# Minibinder variants against E2/UBC family protein E

The target was bacterial E2/UBC family protein E.

Target sequence: MLESFLLPGSRFDAERADILILLPPGYPDTAPDMFYLLPWVRLVGKGAYPRAADIRFDFDGKTWQRWSRHEPQWRPGVDGIWTMLKRVERALEVAA

Starting binder: GFVVDVFPGERRARIRLSKLPPGDGVIVIVVDPSAPVTPAEWEALVAEAREVARRDDAREAAQ

Modelled complex:
């Protein structure tokens, strides 16, 4: 078992984090518009949490960093776990 | 690619996507417990997760 996802280099104060995705009621017609990181990460240059990533979420005995990324172009019947993963990767790459 | 682990359950059913070798990441997908998942819906989610693993294999092979 691997315990940590490799984060984009030199952007965050951690190299790796676990990523939690909760599939909402109505998935795949309803988008998962949040994902969660453990440990919490901050942007190296700013020393601050990324935009909309400063809220705690208690889940399964752990406190996760909630990233809120609403996707207005979610396509029922097309988008799913694969495209959500690509959106998470992009969100981590461009976070400010 | 991802290794797919499946953990059935009535309220906290989980699908874990893990990379090899160690340190390349774990993505845990958990079905929100506010809506029960039927057996057919669960099977579709497992199949989807395995398809994600296949697509990631193809992406890595193309890289």
């Amino acid at each position: 078992m691997l315990e940590s996802f490799l984060l984009p280099g030199s952007r965050f104060d951690a190299e790796r984090a676990d990523i939690l995705i909760l599939l909402p009621p109505g998935y795949p017609d309803t988008a998962p518009d949040m994902f969660y990181l453990l440990p919490w990460v901050r942007l190296v240059g700013k020393g601050a949490y990324p935009r909309a990533a400063d809220i705690r979420f208690d889940f399964d005995g752990k406190t996760w960093q909630r990233w809120s990324r609403h996707e207005p172009q979610w396509r029922p019947g097309v988008d799913g776990i694969w495209t959500m993963l690509k959106r998470v990767e992009r969100a981590l790459e461009v976070a400010a | 690619g991802f290794v797919v682990d499946v953990f059935p359950g009535e309220r906290r059913a989980r699908i874990r996507l893990s990379k090899l070798p160690p340190g390349d990441g774990v993505i845990v997908i958990v079905v929100d417990p506010s809506a029960p998942v039927t057996p057919a819906e669960w099977e579709a989610l497992v199949a989807e997760a395995r398809e994600v693993a296949r697509r990631d294999d193809a992406r890595e092979a193309a890289q």

All structures and binding effects described here were predicted by computation, and none was measured.

1. K19R/G23D/V26P. In the starting binder, the first baseline, Gly23 hydrogen-bonded through its backbone to target Arg16, Val26 touched target Glu3 and paired backbones with Ile19, and Lys19 had no lasting contact. The mutant scored far below the baseline and had no reliable pose. Proline may have disturbed the pairing strand, though the three effects were not separated.

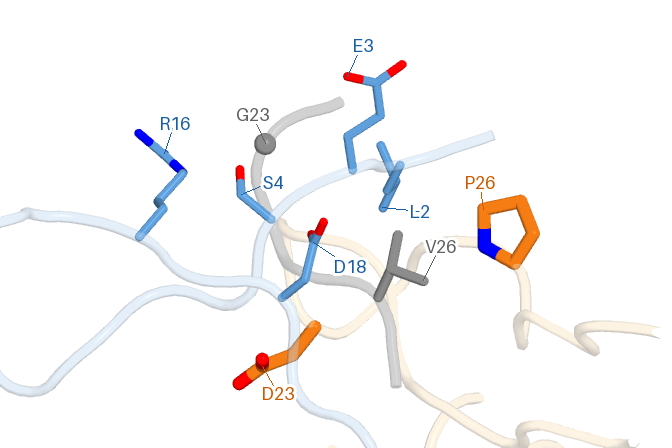
V26P and G23D laid onto the earlier pose near target Glu3, Ser4 and Arg16, with old side chains gray, new ones orange and target residues blue. In every panel, a dashed line is a polar contact in that particular model; only those that persist from model to model count as bonds in the text.

2. P22V/D32W/R59H. Binder Asp32 paired backbones with target Leu23 and touched Pro24 and Pro25. Binder Arg59 met target Trp82 and formed a salt bridge with Glu89, while binder Pro22 had no steady partner. The mutant scored far below the baseline. Its placement was uncertain, but a bulky tryptophan or a lost salt bridge could have contributed.

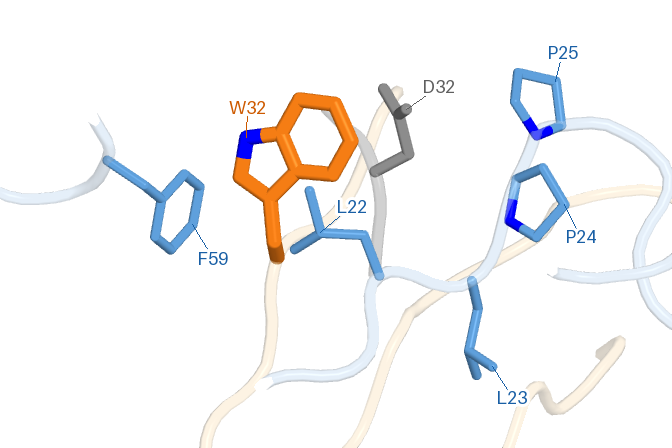
D32W laid onto the earlier pose beside target Leu23, Pro24 and Pro25.

3. R55E. Arg55, on the binder helix, lay against target Trp82. This substitution scored below the baseline, with no dependable pose. Arginine can stack its positive charge on an aromatic ring, which glutamate probably could not replace.

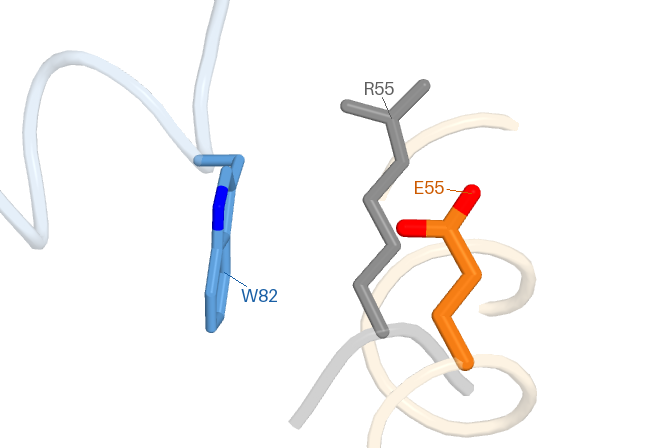
R55E beside target Trp82.

4. D56E. The next binder residue, Asp56, also touched target Trp82. Lengthening it gave a mutant that scored far below the baseline and could not be placed reliably. The longer side chain may have pushed its charge into nonpolar surroundings.

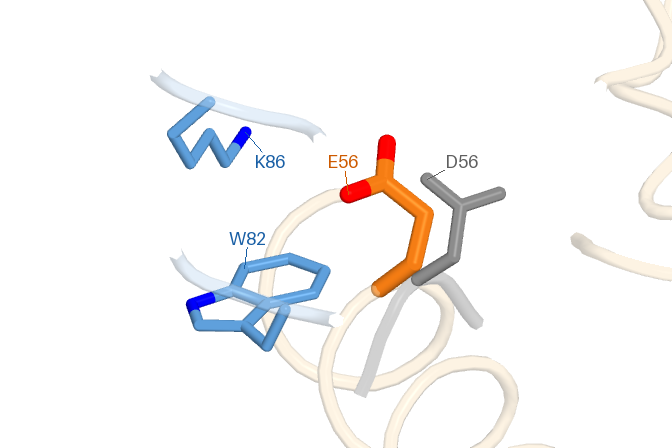
D56E with target Trp82 and Lys86.

5. S18R. Binder Ser18 sat in a loop without persistent target contacts. The mutant scored far below the baseline. No clear pose emerged, and the contacts offered no explanation.

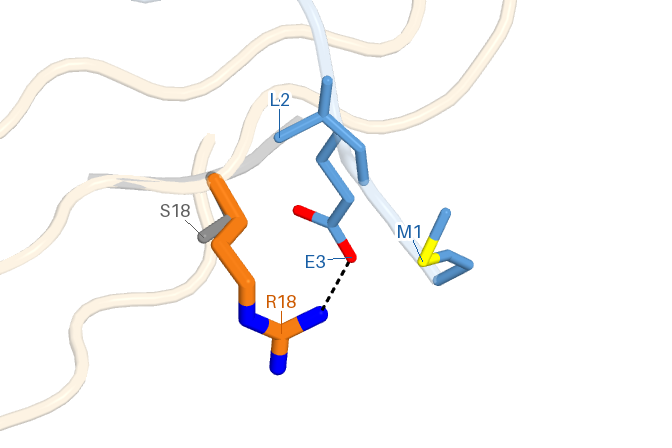
S18R near target Met1, Leu2 and Glu3.

6. G23D/V26P/V37S. Binder Gly23 and Val26 made backbone hydrogen bonds to target Arg16 and Ile19, respectively, while binder Val37 had no stable partner. This combination scored far below the baseline and lacked a credible pose. The two substitutions shared with mutant 1 were the likelier cause.

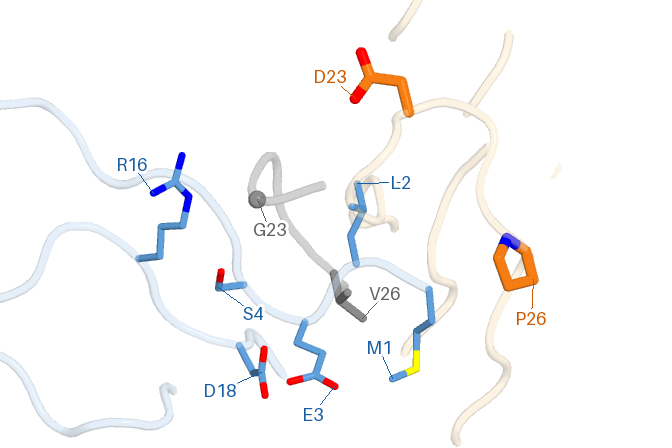
V26P and G23D overlaid on the earlier pose near target Glu3, Arg16 and Asp18.

7. K19W/V30F/E48F. Binder Val30 paired with the backbone of target Ile21 and Leu23 and touched Leu22 and Phe59. Binder Glu48 hydrogen-bonded to target Tyr27 and the Ile81 backbone; binder Lys19 had no regular contact. The mutant scored far below the baseline, its pose unresolved. Crowding at position 30 or loss of the glutamate's hydrogen bonds was plausible.

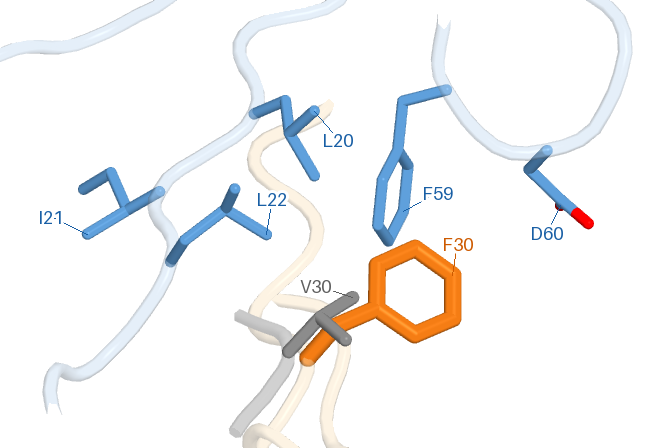
V30F among target Leu20, Leu22 and Phe59.

8. V26P. Binder Val26, which touched target Glu3 and paired with Ile19, was changed alone. The mutant scored far below the baseline, without a trustworthy pose. Proline lacks a backbone NH and fits strands poorly, which could also have accounted for mutants 1 and 6.

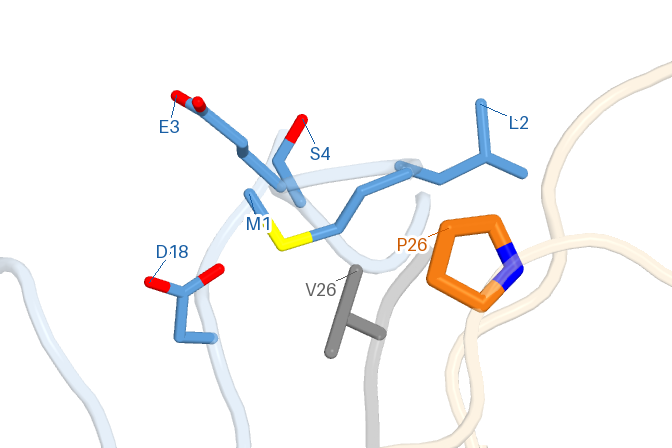
V26P laid onto the earlier pose near target Glu3, Ser4 and Asp18.

9. D56L. Binder Asp56 rested against target Trp82. The mutant scored far above the baseline and replaced it. Leu56 reached both Trp82 and Leu85 on the target helix. Elsewhere, binder Val26 shifted from target Glu3 to Ser4 and Phe5, and binder Phe2 left target Leu85. Taken with D56E, this suggested that the hydrophobic patch preferred a nonpolar partner to a carboxylate.

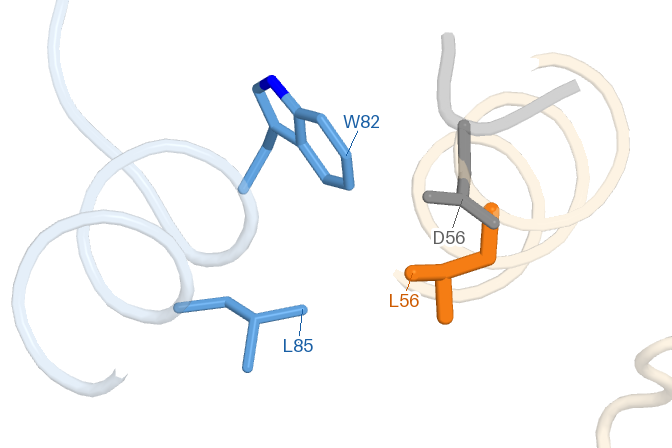
D56L with target Trp82 and Leu85.

10. K19R/V28D/L45I. Binder Val28 paired with target Ile19 and Ile21 and touched Leu20, binder Leu45 met target Leu23 and Tyr27, and Lys19 had no steady partner. The mutant scored above the baseline, and all three substitutions were carried forward. Arg19 hydrogen-bonded to the target Glu3 backbone and lay against Phe5. Asp28 kept the pairing but lost Leu20, and Ile45 retained only Leu23. The arginine's reach may have helped, but no mutant isolated it.

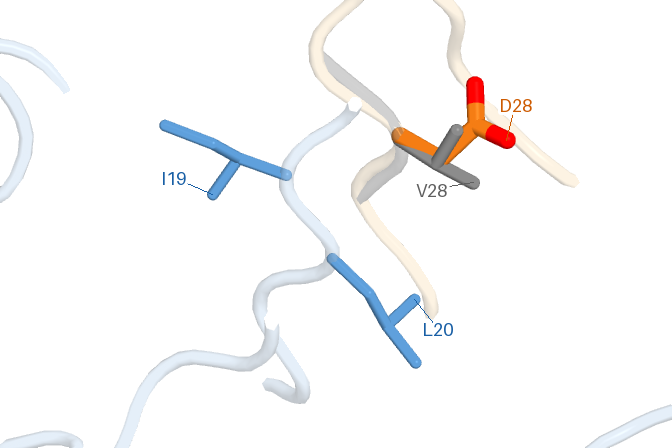
V28D beside target Ile19 and Leu20.

11. V30L. Binder Val30 nestled among target Leu20, Leu22 and Phe59. With leucine there, the design scored below the baseline. Backbone pairing survived, but of those three partners only Phe59 remained. The compact, beta-branched valine probably fitted this surface better.

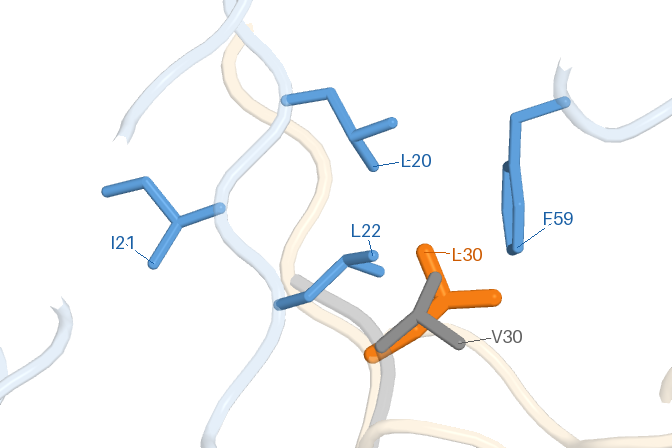
V30L with target Leu20, Leu22 and Phe59.

12. R14H/V26F/R59K. Binder Arg14 and Arg59 formed salt bridges with target Asp60 and Glu89, respectively, and Val26 engaged target Asp18 and Ile19. The mutant scored far below the baseline. His14 lost its bridge, Phe26 kept the valine's contacts, and Lys59 held Glu89 but sat near the like charge of target Lys86. Binder Leu56 also lost target Leu85. Poorer charge matching and packing may both have contributed.

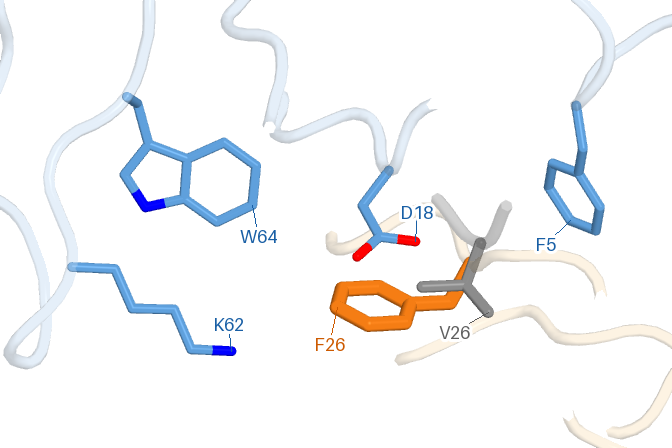
V26F near target Phe5, Asp18, Lys62 and Trp64.

13. R19L/I27W/D28Y. Binder Arg19 contacted target Glu3 and Phe5, Ile27 touched target Phe5, Leu6 and Leu85, and Asp28 paired with target Ile19 and Ile21. Together the substitutions scored far below the baseline. Leu19 lost the arginine's contacts, while Trp27 extended to target Val88 and Glu89, and Tyr28 to target Asp18, Leu20 and Trp64. The wider contact perhaps failed to offset crowding or the missing arginine.

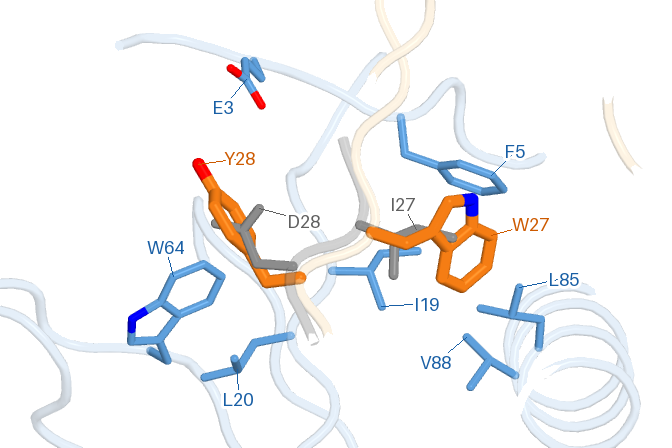
I27W and D28Y among target Phe5, Leu20, Trp64, Leu85 and Val88.

14. V26P. In the current baseline, binder Val26 touched target Asp18 and hydrogen-bonded to it and Ile19. The mutant scored far below that baseline. Pro26 kept these contacts and added target Leu2, but binder Gly23 and Asp24 lost hydrogen bonds to target Arg16 and Ser4. The rigid ring may have distorted the loop entering the strand.

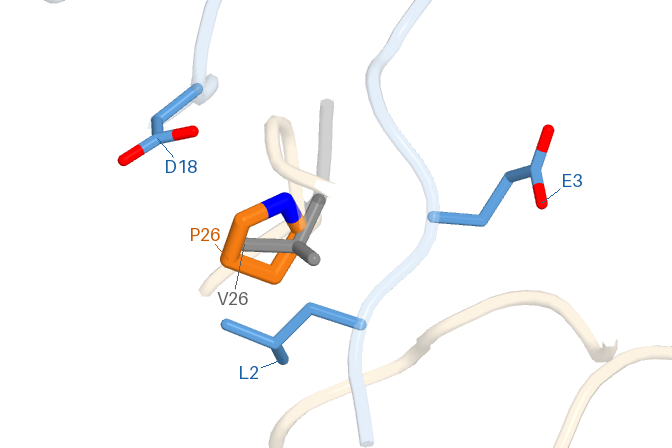
V26P beside target Leu2, Glu3 and Asp18.

15. L17D. Leu17, on the binder's second strand, had no sustained target contact. The mutant scored above the baseline and took its place. Asp17 had no partner either. Binder Gly25 gained a hydrogen bond to target Asp18 and Ile29 reached target Ile21, but Arg14 lost its bridge to target Asp60, which binder Glu10 now approached with a like charge. These mixed, indirect changes did not clearly explain the gain.

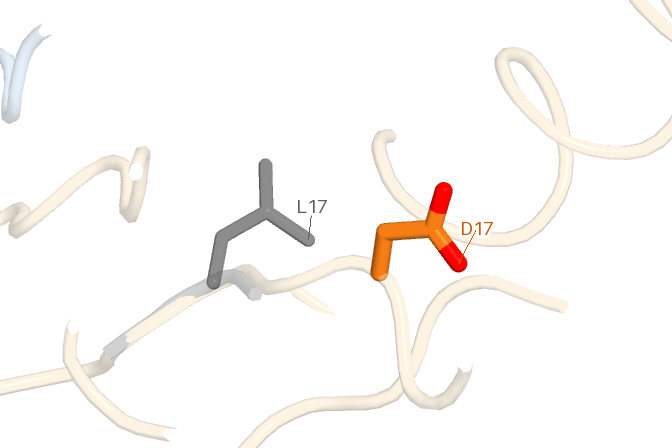
L17D with the old binder laid onto the new pose and no target residue near enough to draw.

16. G25W. Binder Gly25 hydrogen-bonded through its backbone to target Asp18. The mutant scored about level with the baseline and was not kept. Trp25 exchanged that bond for packing against target Phe5, Arg16 and Ala17, possibly an even trade.

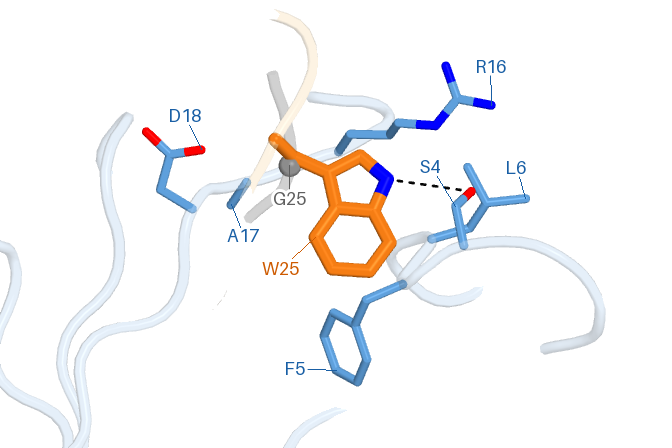
G25W near target Phe5, Arg16, Ala17 and Asp18.

The best design was mutant 15, carrying L17D/K19R/V28D/L45I/D56L. It scored far above the start and had a confidently predicted interface.

Final binder: GFVVDVFPGERRARIRDSRLPPGDGVIDIVVDPSAPVTPAEWEAIVAEAREVARRLDAREAAQ

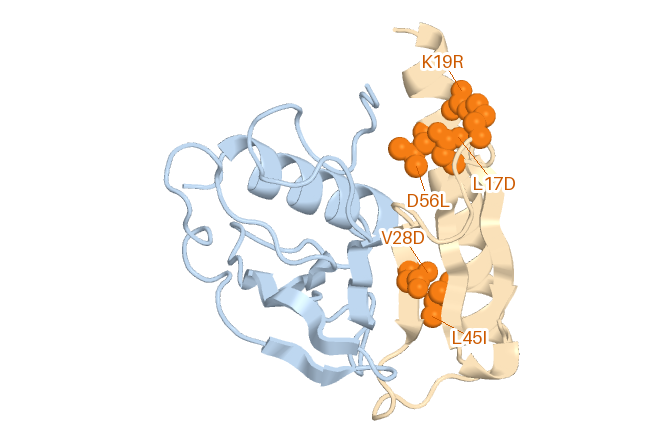
The final complex, with the target pale blue, the binder pale orange and side chains that differ from the start as orange spheres.

The predictions favored a binder whose residues 26, 28, 30 and 32 paired backbones with target Ile19, Ile21 and Leu23. Beta-branched side chains suited much of this strand: valine at 26 and 30, and isoleucine at 27 and 29, facing target Leu85 and Ile81. Position 28 accepted aspartate, in a combination that also placed arginine at 19.

On the binder helix, the clearest gain in predicted binding came from leucine at 56, against target Trp82 and Leu85. Around it, the favored design kept Val52 and Arg55 on target Trp82, Glu48 hydrogen-bonded to target Tyr27 and Ile81, and Arg59 bridged to target Glu89. The predictions argued against proline at binder position 26, acidic residues at 55 or 56, arginine at 18 and enlarging Val30. Large aromatics along the pairing strand also fared poorly, although they were tried only alongside other substitutions.